# Side-chain replacements in a nanobody against an MRG domain-containing protein

## The starting interface

The starting design was a 116-residue nanobody (VHH) that sat, mainly through its CDR3 loop, against a largely helical surface of an MRG domain-containing protein from Pentapetalae.

Target sequence, possibly a single domain of the protein: MHLGKLVLLPRSPTVDGLLSQYSDYRLQKDGMISDSLREILSGLQRYFDKALYALLLYKNEREQYQEVITGVTYPSFVYGAEHLLRLFVKLPEMLRHANIEEETVTVLRQELQDFLRFLLKNQTSFFSSTYVDAKGSSAC

Starting nanobody: QLQLVESGGGLVQAGGSMRLSCAASGTTSRNYFGWHRQAPGKQRELVAKIYVGSTDYDDSVKGRFTISRDNTKNTVYLQMNSLKVEDTAVYYCAAGSPWNDRVGYWGQGTQVTVSS

Structure prediction before any mutation:
């Protein structure tokens, strides 16, 4: 079946791969990986895995999900940057409901913005099909 | 894409020893490796894991099995001593995220058969 608006899975790199590359980038840049950054990347991956099916997939992507996500695989080891970006649209509202100290939210927001900047500066490596402008899938 | 290839399985008599190896392709930045096993008709279960230098074992193999890794060769090992018939299973190498213990990569499996 040829599905014109679906990405090929597993992505290269996967979300796990992207986060690993970012971790390596920060290690080189900062000389170390702080516990704070490690927890943020872990949390981002956990949120992605939890949110993908219910919040991040379009209706036409759900059949593909059921074909590729078996009981032993998490979404972040299959999906890539295309779906990860959808999470960043939802994060501000999700963080507002998480009952987190404002100082912690500020640090988290800055770290997530730095990560997003990294993704966009490296987008040719992370996004396999940059569709022409107006053709992206709409968020649900 | 990380790939994992197990080796070292086979037939061994009860009370014997065997060493499994798992070679990981690609980057060496992974902090989590595990060994799982699946006996016929049963679900896959964790046997041993190593995460950021810390090891943990299923109670059924404590004191008999040792997980270790070679930092220079991107290889993880499972040393199995005092083997029992109950240890008969397909053994799978697993790897996960650099910062948590979620399994995302699996090897093809290697058969271990312990005869009485």
């Amino acid at each position: 079946m040829h599905l014109g608006k679906l990405v090929l899975l597993p992505r290269s790199p996967t979300v796990d791969g992207l986060l690993s590359q970012y971790s390596d980038y920060r290690l080189q840049k900062d000389g170390m990986i702080s516990d704070s950054l490690r927890e943020i990347l872990s949390g981002l991956q956990r949120y992605f895995d939890k949110a993908l099916y219910a919040l991040l997939l379009y209706k036409n992507e759900r059949e593909q999900y059921q074909e590729v996500i078996t009981g032993v695989t998490y979404p972040s080891f299959v999906y890539g940057a295309e779906h990860l970006l959808r999470l960043f649209v939802k994060l501000p509202e999700m963080l507002r409901h998480a009952n987190i100290e404002e100082e912690t939210v500020t640090v988290l927001r800055q770290e997530l913005q730095d990560f997003l900047r990294f993704l966009l500066k490296n987008q040719t490596s992370f996004f396999s099909s940059t569709y022409v402008d107006a053709k992206g899938s709409s968020a649900c | 894409q990380l790939q994992l290839v197990e080796s070292g399985g086979g037939l061994v008599q009860a009370g014997g020893s065997m060493r499994l190896s798992c070679a990981a392709s690609g980057t060496t930045s992974r902090n989590y490796f595990g060994w799982h096993r699946q006996a016929p008709g049963k679900q896959r279960e964790l046997v041993a894991k190593i995460y950021v230098g810390s090891t943990d074992y299923d109670d059924s193999v404590k004191g008999r099995f040792t997980i270790s890794r070679d930092n220079t060769k991107n290889t993880v090992y499972l040393q199995m001593n005092s083997l029992k018939v109950e240890d008969t299973a397909v053994y799978y190498c697993a790897a996960g995220s650099p910062w948590n213990d979620r399994v995302g990569y699996w090897g093809q499996g290697t058969q271990v058969t312990v005869s009485s």

Residues were numbered sequentially along each chain, not by an antibody scheme. All structures and effects described here came from a structure prediction model, not from measurement, and real binding may differ.

Binder Trp99 lay against target Leu19, Ser20, Ser23, Arg38, Leu41 and Ser42, and binder Pro98 also touched target Ser20. Binder Ser97, Trp99 and Asn100 each hydrogen-bonded to target Gln45. Binder Arg102 formed a salt bridge with target Asp49 and rested against target Tyr74, Phe77 and the like-charged Arg46. Target Asp16 made a salt bridge with binder Arg30 and a hydrogen bond with binder Tyr105, which also met target Phe77.

All replacements were in the nanobody. Each variant was built from and compared with the parent sequence, meaning the best design up to that point.

## CDR1 and CDR3 against the target helices

Tyr32Leu/Trp99Leu exchanged two aromatic residues for leucine. Tyr32, in CDR1, had no steady target contact, whereas Trp99 spanned the patch around target Leu19 and Leu41. The predicted verdict on binding was highly favorable, and the variant became the parent sequence.

Leu99 kept contact with target Leu19, Leu41 and Ser42 but gave up the other contacts of the tryptophan, and Leu32 stayed off the interface. Binder Arg30 moved its salt bridge from target Asp16 to Asp24, and binder Tyr105 lost its bond to Asp16. A compact aliphatic side chain may have suited the target leucines better than an indole, although an indirect contribution from Leu32 could not be excluded.

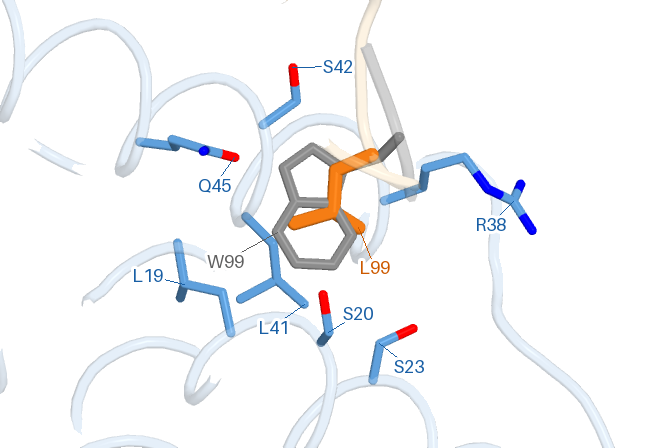
Trp99Leu beside target Leu19, Leu41, Ser42 and Gln45, with the old side chain in gray, the new one in orange and target residues in blue. These views use one predicted model apiece and draw its polar contacts as dashes; the text goes by what most predictions agree on, which may be fewer bonds.

Arg30Ile/Arg102Lys replaced the arginine paired with target Asp24 and the arginine that paired with target Asp49 while touching Arg46 and Tyr74. Affinity was estimated to be far lower than that of the parent sequence, which was retained. The variant could not be placed reliably on the target, so its contacts were unknown. Lysine keeps the charge but lacks the flat guanidinium group, which may have mattered beside target Asp49 and Tyr74; its effect was not separable from that of Ile30.

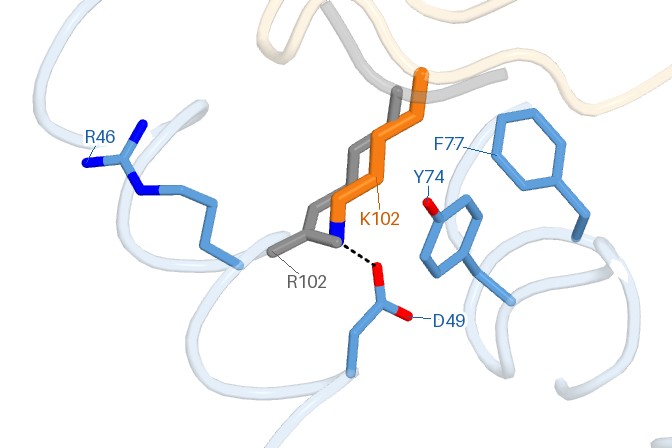
Arg102Lys with target Arg46, Asp49, Tyr74 and Phe77.

Ser97His/Tyr105Trp enlarged two CDR3 residues. Ser97 had hydrogen-bonded to target Asp16 and Gln45, and Tyr105 had lain against target Phe77 and bonded to its backbone. With these swapped in, the nanobody ended up a much weaker predicted binder, and neither was kept. No dependable binding geometry emerged. Both replacements removed a hydroxyl group and added bulk, so lost hydrogen bonds or crowding were plausible causes.

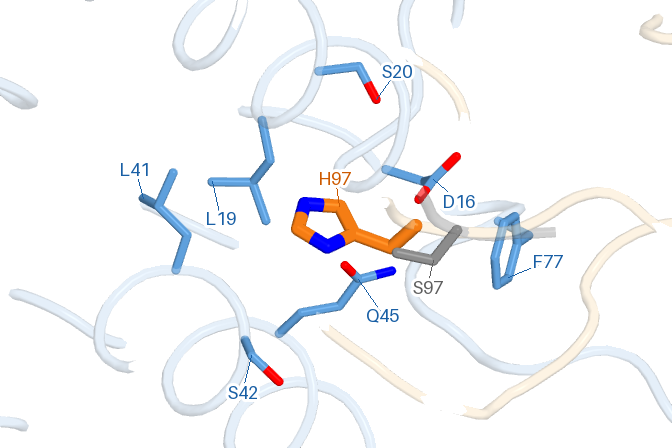
Ser97His with target residues including Asp16, Gln45 and Phe77.

Arg30Tyr/Gly104Phe put aromatic rings in place of the arginine bridging to target Asp24 and a CDR3 glycine that only grazed target Thr73 and Phe77. The pair was predicted to weaken binding greatly, and the parent sequence stood. The position of the nanobody became uncertain. Glycine permits tight spacing and backbone angles that phenylalanine does not, so CDR3 may have been distorted, though Tyr30 could also have contributed.

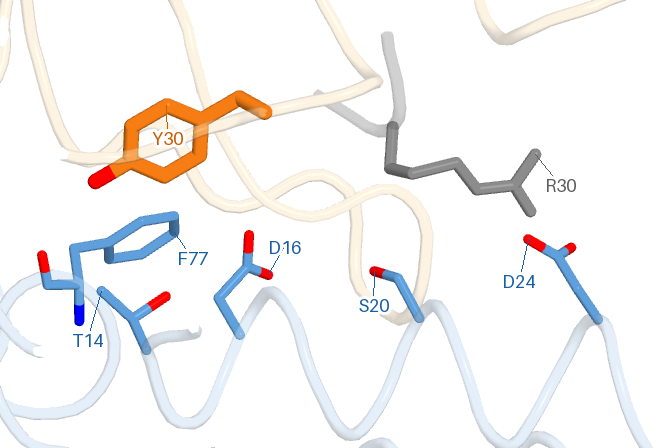
Arg30Tyr, overlaid on the pose of the parent sequence, with target Asp16, Ser20 and Asp24.

Asn31Leu/Pro98Thr changed a CDR1 asparagine with no lasting target contact and a CDR3 proline that lightly touched target Asp16 and Ser20. Modelled binding after these replacements was stronger, and both were carried forward. Thr98 hydrogen-bonded to target Ser20, while Leu31 brushed target Asp16 and Phe77. Unlike proline, threonine can donate a hydrogen bond to a serine, which offered a likely explanation, although the credit could not be divided between the replacements.

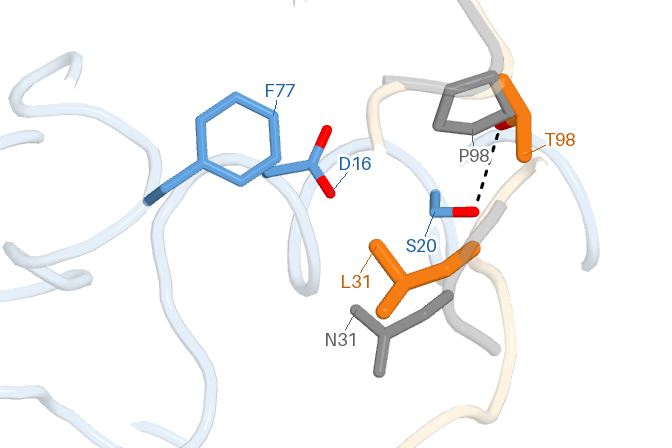
Pro98Thr and Asn31Leu with target Asp16, Ser20 and Phe77.

## CDR1, CDR2 and the edge around target Asp24

Arg30Asn/Phe33Leu/Val52Ser reduced the size of three side chains. Arg30 had touched target Ser20 and Gln21, bonded to Ser20 through its own backbone and paired with target Asp24. Phe33 in CDR1 and Val52 in CDR2 had no consistent contacts. The computed verdict was favorable, and this variant became the parent sequence.

Asn30 kept the backbone bond and the contact with target Gln21 but not the salt bridge, and Leu33 and Ser52 made no steady contacts. The unchanged binder Tyr51 now lay against target Asp24 and hydrogen-bonded to both it and target Ser20. The smaller side chains may together have let this tyrosine reach the helix, compensating for the lost charge pair.

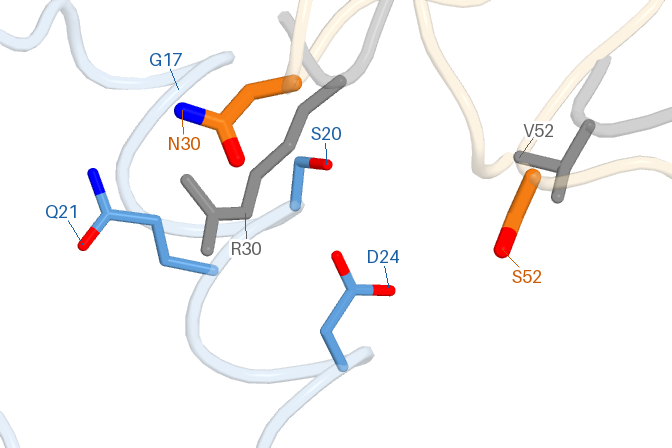
Arg30Asn and Val52Ser with target Gly17, Ser20, Gln21 and Asp24.

## CDR3 around target Gln45 and Asp49

Gly96Thr/Asn100Tyr replaced a glycine in slight contact with target Asp16 and Phe77 and an asparagine hydrogen-bonded to target Ser42 and Gln45. Estimated affinity fell far below that of the parent sequence, and the variant was set aside.

Tyr100 lay against target Gln45, Arg46, Asp49 and Phe77 and bonded to Asp49, while Thr96 had no steady contact. Binder Ser97 gained contacts with target Asp16 and Phe77, as did binder Gln1 with target Pro10. However, the hydrogen bonds of Asn100 were gone, along with those from binder Asn30 and Tyr51. The added bulk may have shifted the nanobody, creating contacts at the expense of better-matched polar ones.

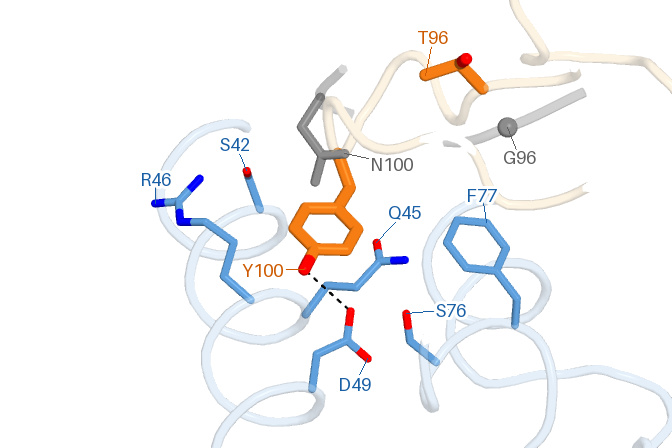
Asn100Tyr and Gly96Thr with target Ser42, Gln45, Arg46, Asp49 and Phe77.

Ser97Tyr/Arg102Lys altered the serine bonded to target Gln45 and the arginine that lay among target Arg46, Asp49 and Tyr74. With this pair in place, the nanobody was expected to be a far weaker binder, so the parent sequence remained. The model found no convincing arrangement of the complex. The result echoed the earlier variants with a ring at binder position 97 or lysine at 102, without isolating either.

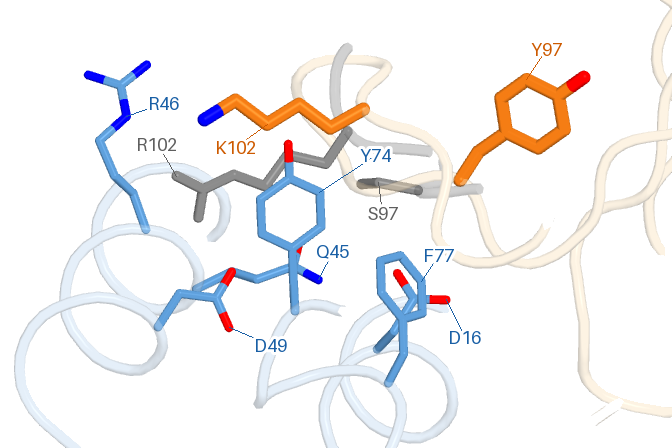
Arg102Lys and Ser97Tyr with target Asp16, Gln45, Asp49 and Tyr74.

Arg102Glu/Val103Tyr reversed the charge facing target Asp49 and enlarged a valine that skimmed target Tyr74 and Phe77. The computed effect was to weaken binding severely, and the pair was dropped. The placement was too uncertain to assign contacts. Repulsion between Glu102 and target Asp49 was a reasonable inference, with crowding by Tyr103 also possible.

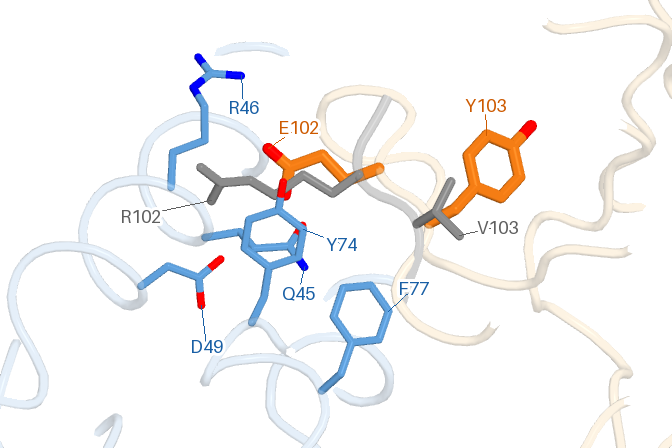
Arg102Glu and Val103Tyr, overlaid on the pose of the parent sequence, with target Arg46, Asp49, Tyr74 and Phe77.

Leu99Pro/Asn100Ser changed the leucine resting on target Leu19 and Leu41 and the asparagine bonded to target Ser42 and Gln45. Predicted binding afterwards was much weaker, and the parent sequence was kept. No well-defined complex was obtained. Proline restricts the backbone and reaches less far than leucine, and serine may have been too short to reproduce the bonds of the asparagine.

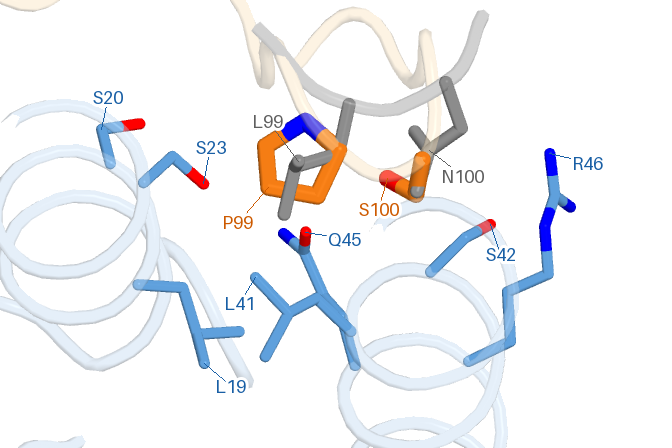
Leu99Pro and Asn100Ser with target Leu19, Leu41, Ser42 and Gln45.

Ser97Tyr/Leu99Thr placed a ring where serine had bonded to target Gln45, and a small polar residue where leucine had met target Leu19 and Leu41. The modelled verdict was strongly unfavorable, and neither replacement was adopted. The nanobody had no trustworthy position on the target. Tyrosine may have overfilled the space at position 97, and threonine may have covered the target leucines poorly.

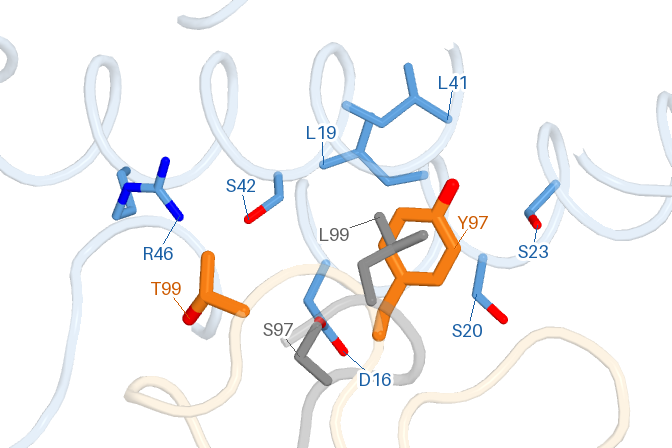
Ser97Tyr and Leu99Thr with target residues including Asp16, Leu19 and Leu41.

## The flanks and centre of the interface

Asn30Leu/Arg102Tyr involved both flanks. Asn30 had touched target Gln21 and made a backbone bond to target Ser20, while Arg102 had held the salt bridge to target Asp49. Affinity was estimated to be much lower than that of the parent sequence, which stayed in place.

Leu30 touched target Ser20 and Gln21 without the backbone bond, and binder Tyr51 also lost its bond to Ser20. Tyr102 hydrogen-bonded to target Asp49 and lay against target Tyr74 and Phe77. New bonds also linked the backbone of binder Leu99 to target Ser42, and binder Asn100 to target Arg46. These gains apparently did not offset the loss of the charge pair, the bonds to Ser20, or both.

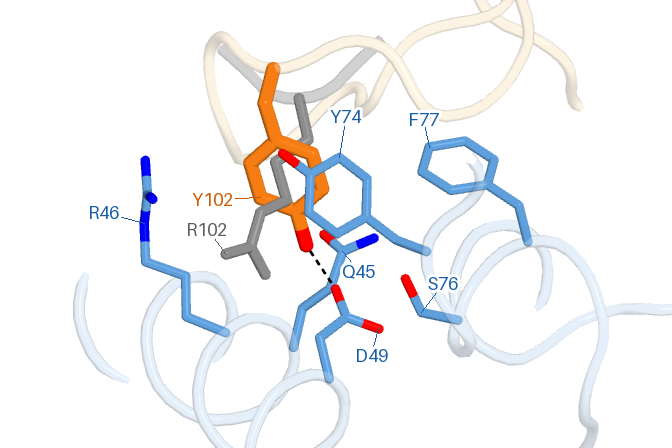
Arg102Tyr with target Arg46, Asp49, Tyr74 and Phe77.

Arg102Leu/Gly104Glu made the partner of target Asp49 aliphatic and put an acid in place of the glycine bordering target Phe77. With these swapped in, the nanobody became a far weaker binder in the prediction, and the variant was not carried forward. Its binding mode was unresolved. Leucine cannot form a salt bridge, and glutamate may have been poorly accommodated beside an aromatic ring.

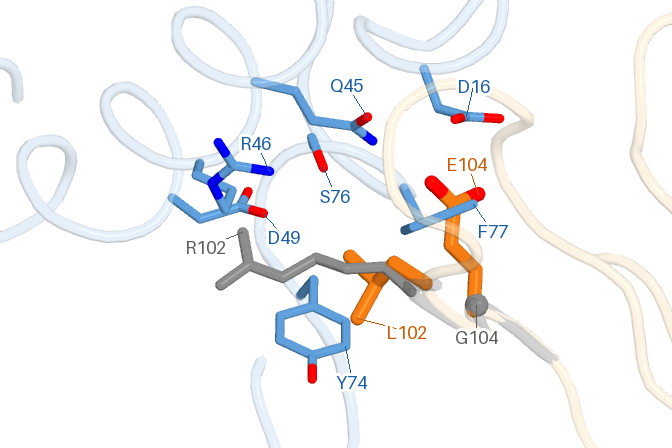
Arg102Leu and Gly104Glu, overlaid on the pose of the parent sequence, with target Asp49, Tyr74 and Phe77.

Ser54Asp/Gly104Asp introduced aspartate at a CDR2 serine with no persistent target contact and at the same glycine near target Phe77. The expected effect was to weaken binding sharply, leaving the parent sequence unchanged. No reliable contacts were available to explain this. The result fitted a preference for glycine at binder position 104, although an indirect effect of Asp54 remained possible.

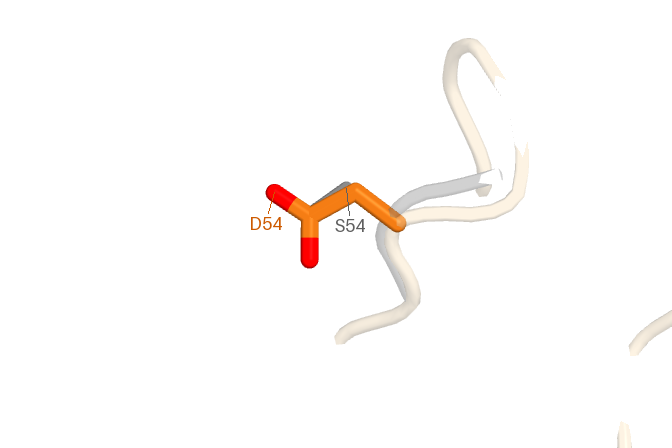
Ser54Asp, overlaid on the pose of the parent sequence, with no target residue near enough to be drawn.

Tyr51Leu/Ser97Arg/Leu99Asn replaced the tyrosine bonded to target Ser20 and Asp24, the serine bonded to target Gln45, and the leucine against target Leu19 and Leu41. Computed binding after these changes was far weaker, and the parent sequence was retained. The model could not settle on an orientation. Loss of the tyrosine hydroxyl, a long charged residue at position 97 and a polar amide facing the target leucines could each have contributed.

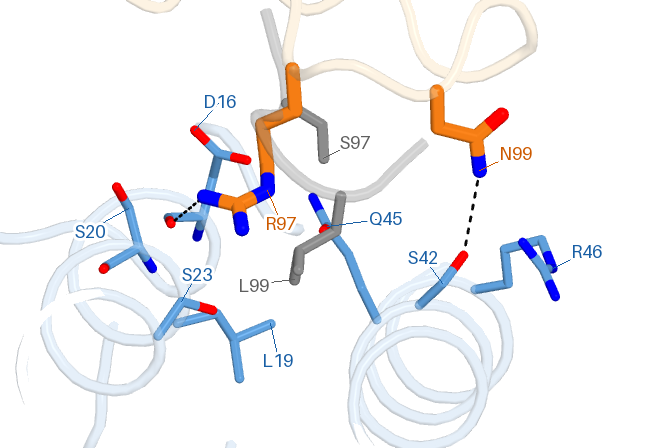
Ser97Arg and Leu99Asn with target Asp16, Leu19, Ser42 and Gln45.

## The resulting interface and the preferences of the target

The best design overall carried Arg30Asn/Asn31Leu/Tyr32Leu/Phe33Leu/Val52Ser/Pro98Thr/Trp99Leu. It was predicted to bind far better than the starting design, and its interface was modelled with confidence.

Final nanobody: QLQLVESGGGLVQAGGSMRLSCAASGTTSNLLLGWHRQAPGKQRELVAKIYSGSTDYDDSVKGRFTISRDNTKNTVYLQMNSLKVEDTAVYYCAAGSTLNDRVGYWGQGTQVTVSS

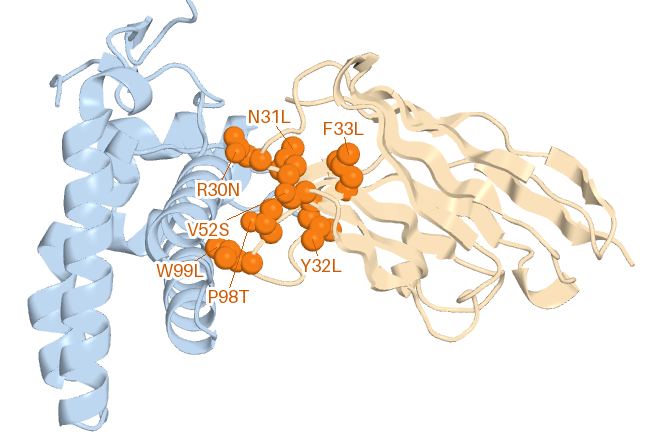
The whole final complex, with the target in pale blue, the nanobody in pale orange and side chains that differ from the start as orange spheres.

Because every variant combined replacements, preferences at single positions remained inferences. The predictions favored a compact hydrophobic centre, with leucine at binder position 99 against target Leu19 and Leu41. Around it they favored small hydrogen-bonding binder residues: Ser97 for target Gln45, Asn100 for target Ser42 and Gln45, and Thr98 for target Ser20, with the threonine backbone also bonding to target Arg38.

On one flank, the predictions favored binder Arg102, which combined a salt bridge to target Asp49 with contact against target Arg46 and Tyr74, together with binder Gly104 and Tyr105 beside target Phe77. On the other, they favored binder Asn30 and Tyr51 along target Ser20, Gln21 and Asp24, where a salt bridge was dispensable.

The predictions disfavored variants with bulky residues at binder position 97, proline or polar residues at 99, tyrosine or serine at 100, phenylalanine or an acid at 104, and any tested substitute for Arg102, even lysine. Added contacts from aromatic rings brought no predicted benefit when existing hydrogen bonds or the salt bridge to target Asp49 were lost in exchange.